The target is a protein from Hyphomicrobiales bacteria, annotated as part of a plasmid stabilization system. Its binding site spans strands, helices and loops, and mixes hydrophobic side chains with charged ones.

Target sequence: MAVIFAPAAAQDVEEISDYIHAENPAAGRRFIAALRERCSRIADVPHGGVPRPTLWPGLRSFAFHRYVIFYTTDGDEVRVERVLHGARDTQWLLNSTPPCLVGLEHS

The starting design is a helical minibinder of 91 residues: SREERIVKRRLEEAMKDVEKLQRMIKGTPAAKAFAGHVRKLKREIKRGRNAEDLRGVQIMLLVVMAMIAEMLGDPDVIKFLQELIKKFQSQ

Here is the predicted structure of the unmutated complex.
């Protein structure tokens, strides 16, 4: 399944990367590599993220360090819509167990 | 296009309410993060020229609104968010 970044998501990533690079260029490169790896894993299990249908049809989210990756999927691709700082105060983004993880929790 | 201008106007109107809600959380630990999000939204609304740009802005605005609604816990703010979501989905 293909992974694409919406223009807004690509800019989100660029801004985060620039912020990290200003402190530590090697950390910025590691962030980009880790982000791409996580997005590849989303494509492997596209319905594994937390559903957010009340915000946008087909929207799902997945935590990645202190950020949240918002994405949609329509069968043939995963489209990353935004990558936003979640902060610890936004635990509602993690308050639902994704359907695929519910089975793992009971195993 | 005409649709894009309508959406942009709705986003600008919604941002006025976001700014009110941001003031309600002023002084809390989360206020700095939300101020950053609000500034980014304002910039993106000005830049938004087509449906793809505005889609990303709509998603971010709704997420930011949901974060604020959860912090406040106010049923009226939650209801307002639900109505705004309906407006953007119904186009």
């Amino acid at each position: 399944m293909a992974v694409i970044f919406a223009p807004a998501a690509a800019q989100d990533v660029e801004e985060i990367s620039d912020y990290i690079h200003a402190e530590n260029p090697a950390a910025g490169r590691r962030f980009i590599a880790a982000l791409r790896e996580r997005c590849s894993r989303i494509a492997d299990v596209p319905h594994g993220g937390v559903p957010r249908p009340t915000l946008w049809p087909g929207l799902r989210s997945f935590a990645f360090h202190r950020y949240v990756i918002f994405y949609t999927t329509d069968g043939d691709e995963v489209r990353v819509e935004r990558v936003l700082h979640g902060a610890r105060d936004t635990q509602w983004l993690l308050n639902s167990t994704p359907p695929c993880l519910v089975g793992l929790e009971h195993s | 296009s005409r649709e894009e201008r309508i959406v942009k106007r709705r986003l600008e109107e919604a941002m006025k309410d976001v700014e009110k809600l941001q003031r309600m959380i002023k002084g809390t630990p989360a206020a700095k993060a939300f101020a950053g999000h609000v500034r980014k939204l304002k910039r993106e609304i000005k830049r938004g020229r087509n449906a793809e740009d505005l889609r990303g802005v709509q998603i971010m605005l709704l997420v930011v609104m949901a974060m604020i609604a959860e912090m406040l816990g106010d049923p009226d703010v939650i209801k307002f968010l639900q109505e705004l979501i309906k407006k953007f989905q119904s186009q």

All structures and binding outcomes here are computed, and none has been tested by experiment. Each candidate is made from the running best and compared with it.

## Candidate 1

In binder helix 3, M60 rests against target R82 and L84, and E70 against target W92. What does M60S+E70Y do?

Result: The pair is predicted to be strongly deleterious and is dropped. S60 hydrogen-bonds to target R82 but no longer reaches L84, while Y70 touches target W92 and P99. Binder I59 also loses contact with target R82. Reduced hydrophobic packing may be the cost, though neither mutation can be blamed individually.

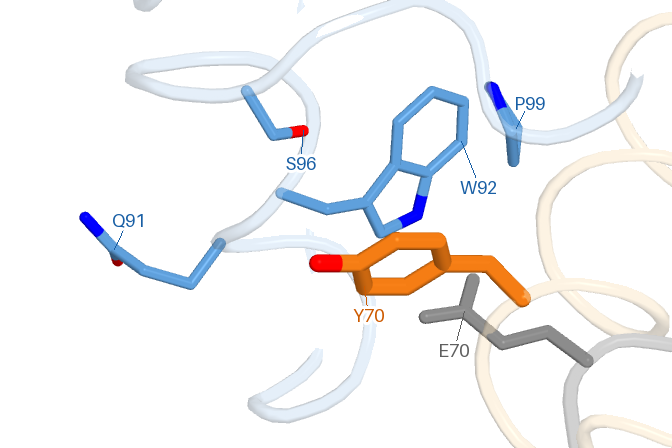
E70Y is shown near target W92 and P99, with the old side chain gray, the new one orange and target residues blue. These views use one predicted model apiece and draw its polar contacts as dashes; the description keeps to bonds found in a majority of the models.

## Candidate 2

Q89, in binder helix 4, only grazes the target loop residues P53 and T54. How does Q89E fare?

Result: It is predicted to be neutral, so the starting design stays the running best. E89 just brushes target T54, and the added charge probably sits too far out to matter.

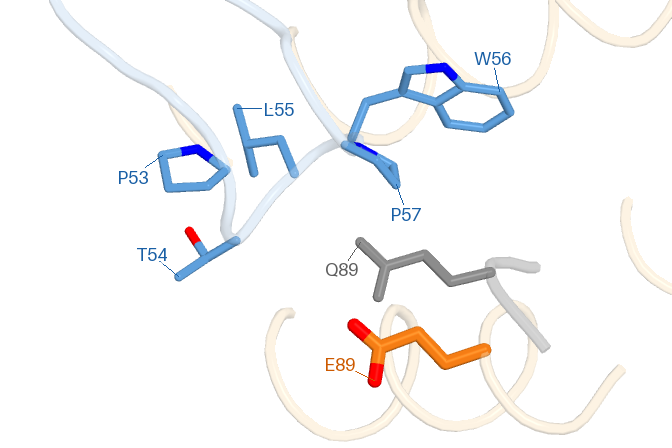
Q89E is shown beside the target stretch from P53 to P57.

## Candidate 3

Binder R55, in helix 3, lies against target W56 and forms a salt bridge with target E81, close to the like-charged R79. What follows from R55W?

Result: This candidate is a much poorer predicted binder and is set aside. The tryptophan still touches target W56 and hydrogen-bonds to E81, but the salt bridge is gone, and binder I59 loses contact with W56. A neutral, bulky ring seems a poor substitute for the charge pair.

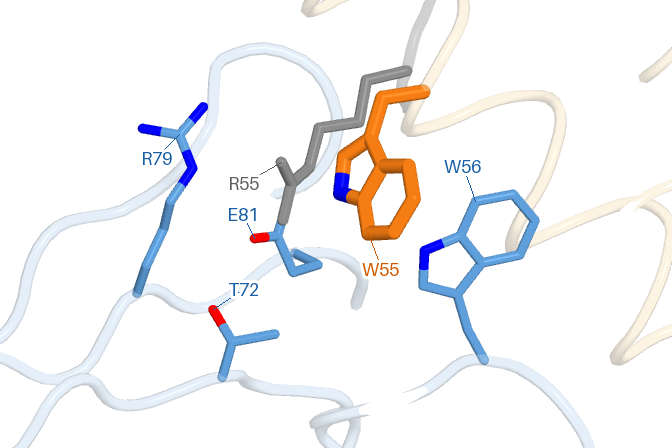
R55W is shown with target W56, T72, R79 and E81.

## Candidate 4

G56, in binder helix 3, makes a backbone hydrogen bond to target R82. What is the effect of G56D?

Result: The predicted effect is strongly negative, and glycine stays. The variant cannot be placed reliably on the target. Glycine lets a helix approach a surface very closely, so there may be no room for aspartate, even with an arginine nearby.

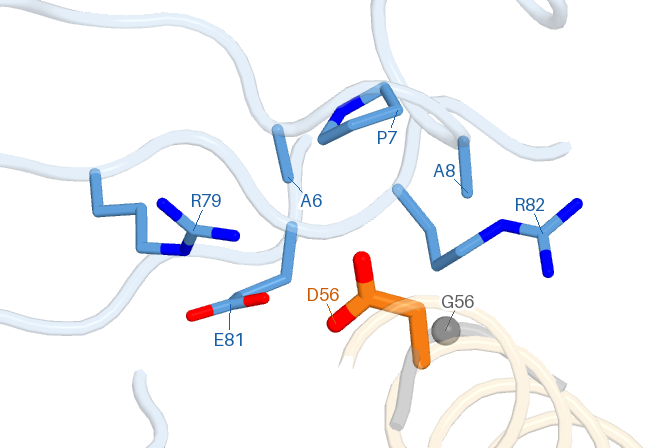
G56D is laid onto the earlier design's pose near target A8, E81 and R82.

## Candidate 5

K40, in binder helix 2, forms salt bridges with target D12 and E15, near target R82. Binder A66, in helix 3, skims target L55. How does K40R+A66S compare?

Result: It is predicted to be very harmful and is not kept. R40 holds no consistent contact with the target, while S66 meets target W92 and L101. The lost salt bridges could contribute, but this candidate cannot separate the two mutations.

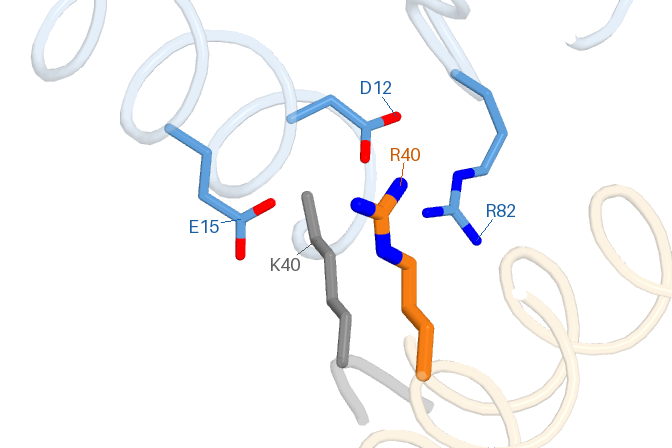
K40R is shown with target D12, E15 and R82.

## Candidate 6

Binder M60 contacts target R82 and L84, while binder Q89 lightly touches target P53 and T54. What happens with M60E+Q89V?

Result: A far poorer predicted binder emerges, with no dependable binding pose, and it is discarded. Position 60 is the likelier cause, since both replacements tried there put a polar group beside the target's leucine. Each came with a second mutation, however, so this remains an inference.

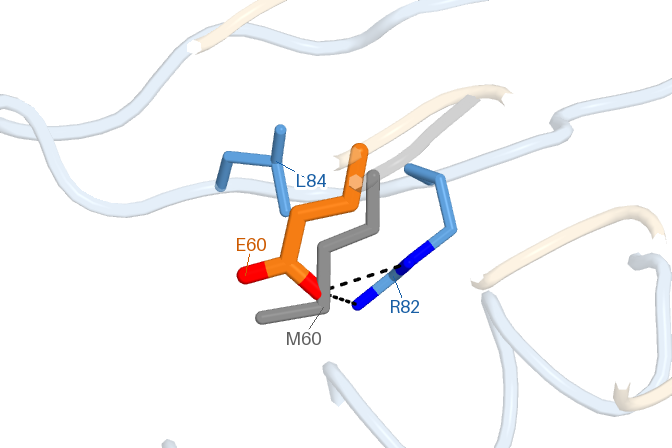
M60E is shown beside target R82 and L84.

## Candidate 7

Binder K40 bridges to the target's acidic D12 and E15. What does K40R do on its own?

Result: It is predicted to be strongly deleterious, so lysine stays. Here R40 keeps both salt bridges and remains near target R82, so the contacts do not explain the loss. This mutation alone could account for the outcome of candidate 5, and preserving charge is evidently no guarantee.

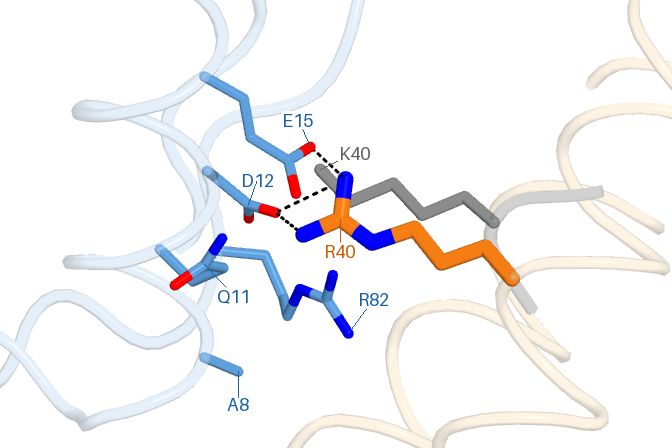
K40R is shown among target A8, Q11, D12, E15 and R82.

## Candidate 8

The backbone of binder G56 hydrogen-bonds to target R82. How does a hydrophobic replacement, G56L, perform?

Result: G56L is predicted to be very harmful and is rejected. No trustworthy pose is found. With both a charged and a nonpolar side chain faring so poorly, lack of space is the simplest explanation.

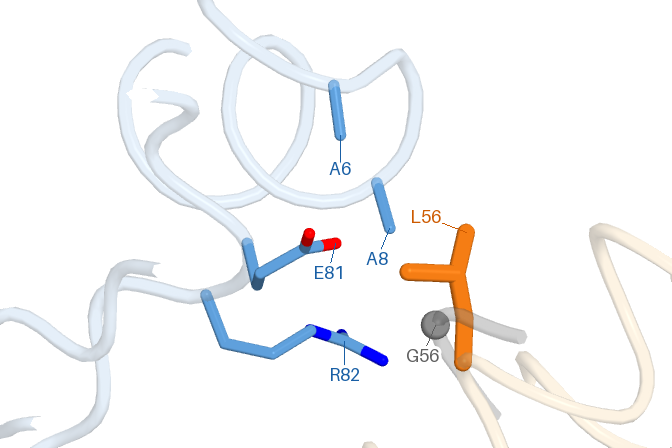
G56L is laid onto the earlier design's pose near target A6, A8, E81 and R82.

## Candidate 9

V57, in binder helix 3, makes only glancing contact with target R82. The binder's own Q82, in helix 4, has no stable target contact. What comes of V57I+Q82K?

Result: The candidate is a better predicted binder and becomes the running best, carrying both mutations forward. I57 still only grazes target R82, and K82 has no regular partner. Elsewhere, binder R43 gains a salt bridge with target E15. The benefit may be indirect, perhaps through a small shift of the helices, and cannot be assigned to either mutation.

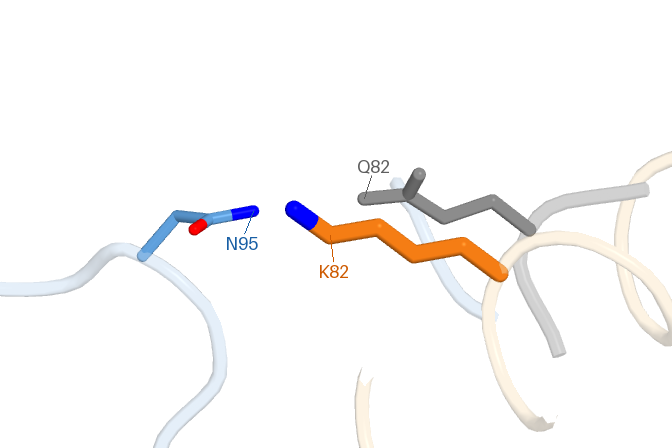
Q82K is shown with target N95.

## Candidate 10

P75, in binder helix 4, makes no lasting contact with the target, and binder Q89 brushes target P53 and T54. What does P75K+Q89R do?

Result: The pair is predicted to be neutral and is not adopted. Neither new side chain engages the target consistently, which probably explains the indifference. Binder H37 stops packing against target H85, at no apparent net cost.

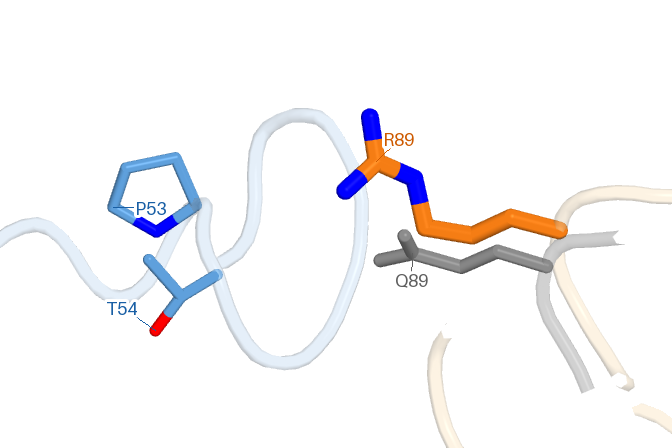
Q89R is shown near target P53 and T54.

## Candidate 11

Binder Q89 sits at the edge of the site, just reaching target P53 and T54. How does Q89R fare alone?

Result: It is predicted to be harmless, with no advantage, and the running best is unchanged. R89 skims target P53, T54 and L104, and binder I85 gains contact with L104. Since either charge is tolerated at position 89, it appears to contribute little.

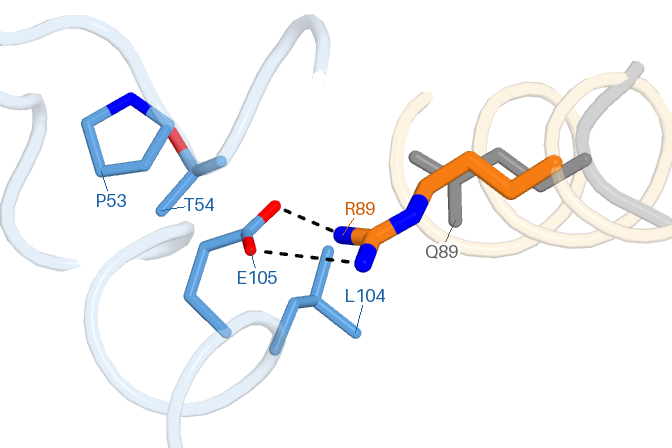
Q89R is shown with target P53, T54, L104 and E105.

## Candidate 12

In binder helix 3, I59 nestles against target W56, L59, E81 and R82, and L62 lies on target L55. What is the outcome of I59A+L62E?

Result: The predicted effect is severely negative, and the pair is dropped. The binder no longer settles into a credible pose. Alanine removes hydrophobic bulk and glutamate brings charge to a nonpolar patch, so either or both could be responsible.

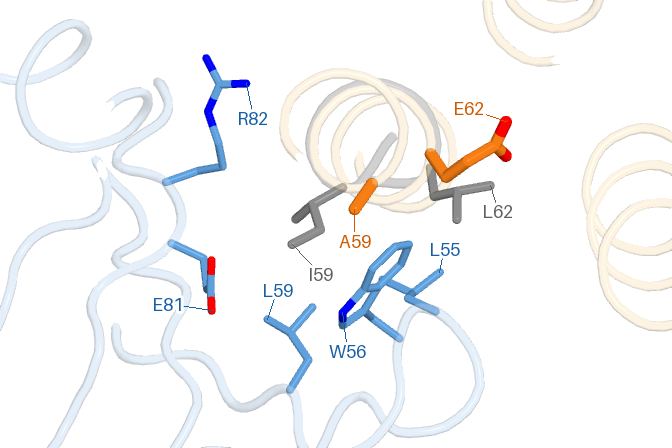
I59A+L62E is laid onto the earlier design's pose near target L55, W56, L59, E81 and R82.

## Candidate 13

M67, in binder helix 3, touches the target aromatics F70 and W92. What does M67W change?

Result: It is predicted to be neutral, and methionine is retained. The tryptophan contacts target V68, F70, L84, H85 and G86 but not W92, and binder H37 loses its packing against H85. There seems to be room for a large ring, with gains and losses roughly cancelling.

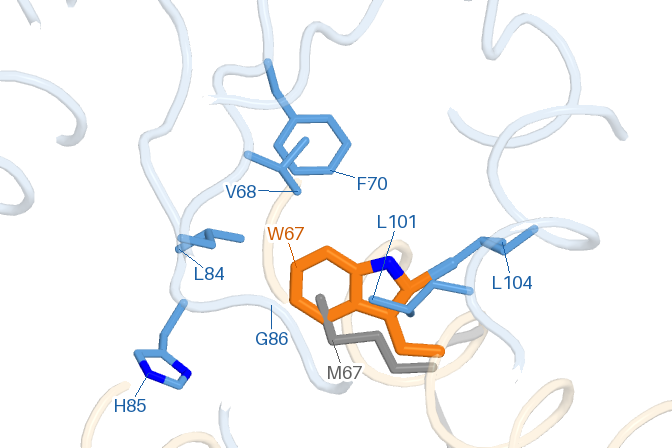
M67W is shown, with the old binder laid onto the new pose, near target V68, F70, L84, H85 and G86.

## Candidate 14

In helix 3, binder V63 sits against target F70 and L84. Binder E70 touches target W92 and hydrogen-bonds to its backbone. How does V63R+E70Y compare?

Result: This is a much poorer predicted binder, lacking a reliable pose, and it is not kept. Arginine looks ill-suited to the nonpolar surroundings of position 63, but the pair leaves each mutation's share open.

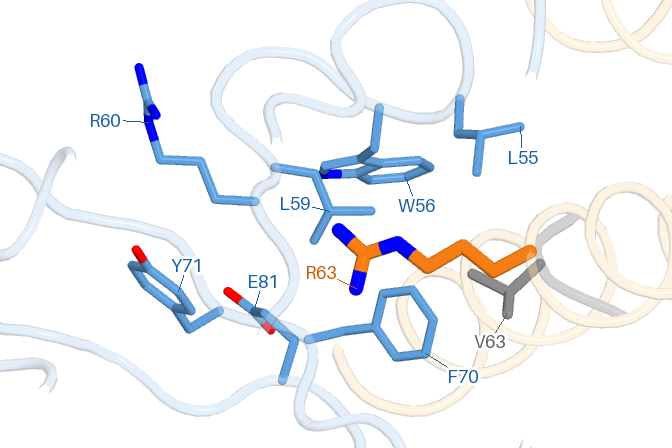
V63R is laid onto the earlier design's pose near target L55, W56, L59 and F70.

## Candidate 15

Binder V63 meets the target strand residues F70 and L84. What does V63R do by itself?

Result: It is predicted to be strongly deleterious, so valine stays. Again no convincing pose is found, meaning that this mutation suffices to explain candidate 14. A long, charged side chain probably cannot be buried where the compact valine fits.

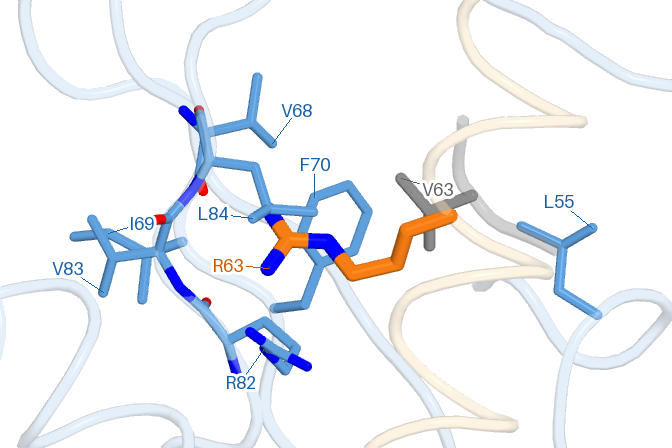
V63R is laid onto the earlier design's pose near target L55, V68, F70 and L84.

## Candidate 16

Binder E70 leans on target W92 and hydrogen-bonds to its backbone. What is the effect of E70L?

Result: It is predicted to be neutral and is not carried forward. L70 contacts target L93 and L101 instead, and binder L81 gains contact with target L104. New hydrophobic packing may offset the lost hydrogen bond.

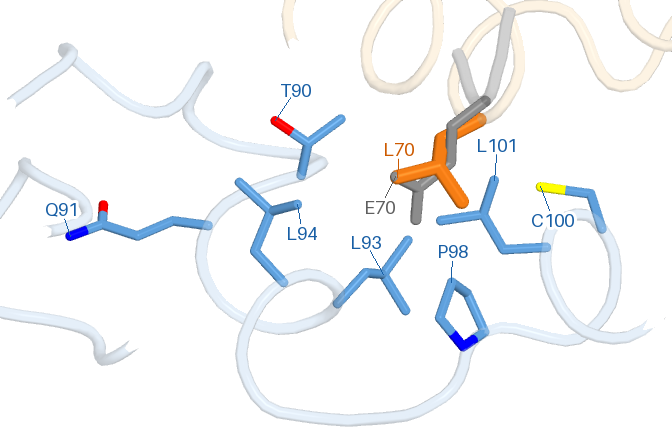
E70L is shown near target T90, L93, C100 and L101.

## Candidate 17

A33, in binder helix 2, has no consistent contact with the target. What follows from A33K?

Result: The mutation is predicted to be beneficial and joins V57I+Q82K in the running best. K33 lies against target A87 and forms a salt bridge with target D89, despite the nearby positive R88. Binder F88 also gains contact with target W56, while binder H37 loses packing against H85. Lysine's reach likely lets it pair with an acidic loop residue that alanine cannot engage.

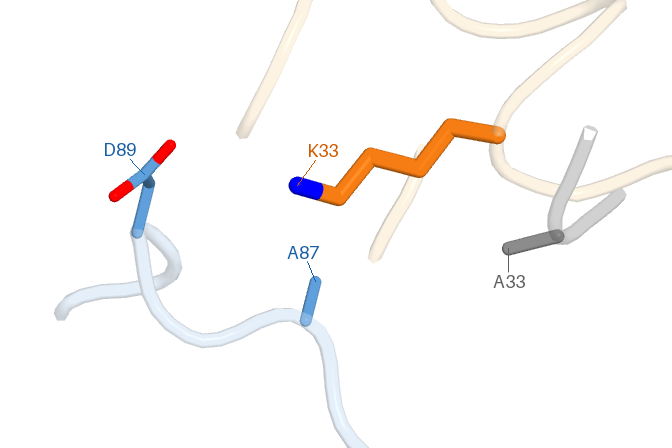
A33K is shown with target A87 and D89.

## Candidate 18

F34, in binder helix 2, rests on target A87. Binder R55 forms a salt bridge with target E81, near R79. How does F34V+R55A fare?

Result: The pair is predicted to be very harmful and is discarded. V34 loses steady contact with the target, and A55 touches target W56 but cannot pair with E81. Binder K33, L62 and A66 lose packing against target A87, W56 and L55, respectively. Losing the salt bridge fits the outcome of R55W too, although F34V may share the blame.

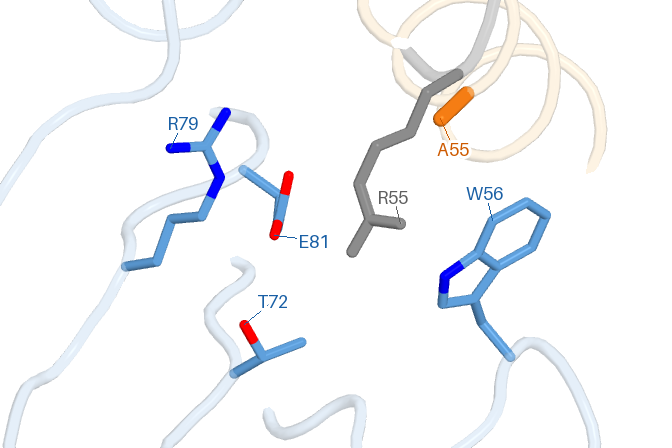
R55A is shown with target W56, T72, R79 and E81.

## What the target wants

The best design overall is candidate 17, carrying A33K+V57I+Q82K. It is a far better predicted binder than the start, and its interface is modelled with confidence.

Final sequence: SREERIVKRRLEEAMKDVEKLQRMIKGTPAAKKFAGHVRKLKREIKRGRNAEDLRGIQIMLLVVMAMIAEMLGDPDVIKFLKELIKKFQSQ

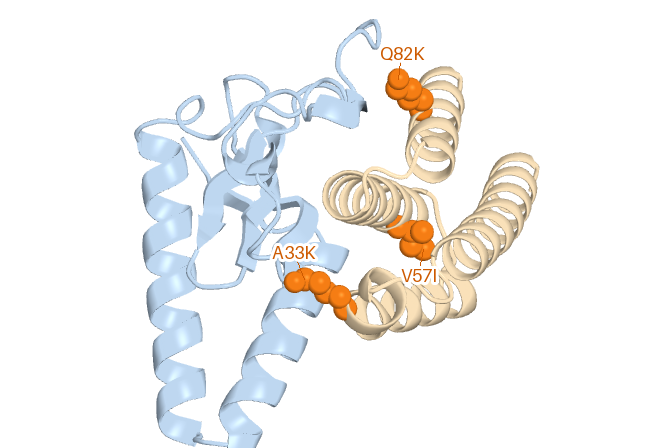
The final complex is shown with the target pale blue, the binder pale orange and the side chains that differ from the start as orange spheres.

The predictions favor a hydrophobic face on binder helix 3, where I59, M60, L62 and V63 cover target L55, W56, F70 and L84. The case for compact, nonpolar V63 is the clearest, since the other three were changed only in pairs. Binder position 56 appears to need glycine for its close approach to target R82.

Around this core, the predictions favor charges matched to the target: binder K33 for D89, K40 for D12 and E15, and R55 for E81. Binder R43, E44 and E52 add modelled salt bridges to target E15, R82 and R79, respectively, though none was varied. I57 and K82 are favored as a pair, with K82 joining binder L81 and I85 against target L101 in the final model.

Binder positions 67, 70 and 89 allow some choice, accepting tryptophan, leucine and either charge, respectively, without predicted gain. The changes to avoid, on these predictions, are bulk at binder position 56, charge or lost packing in the hydrophobic face, removal of the positive charge at 55, and arginine in place of lysine at 40.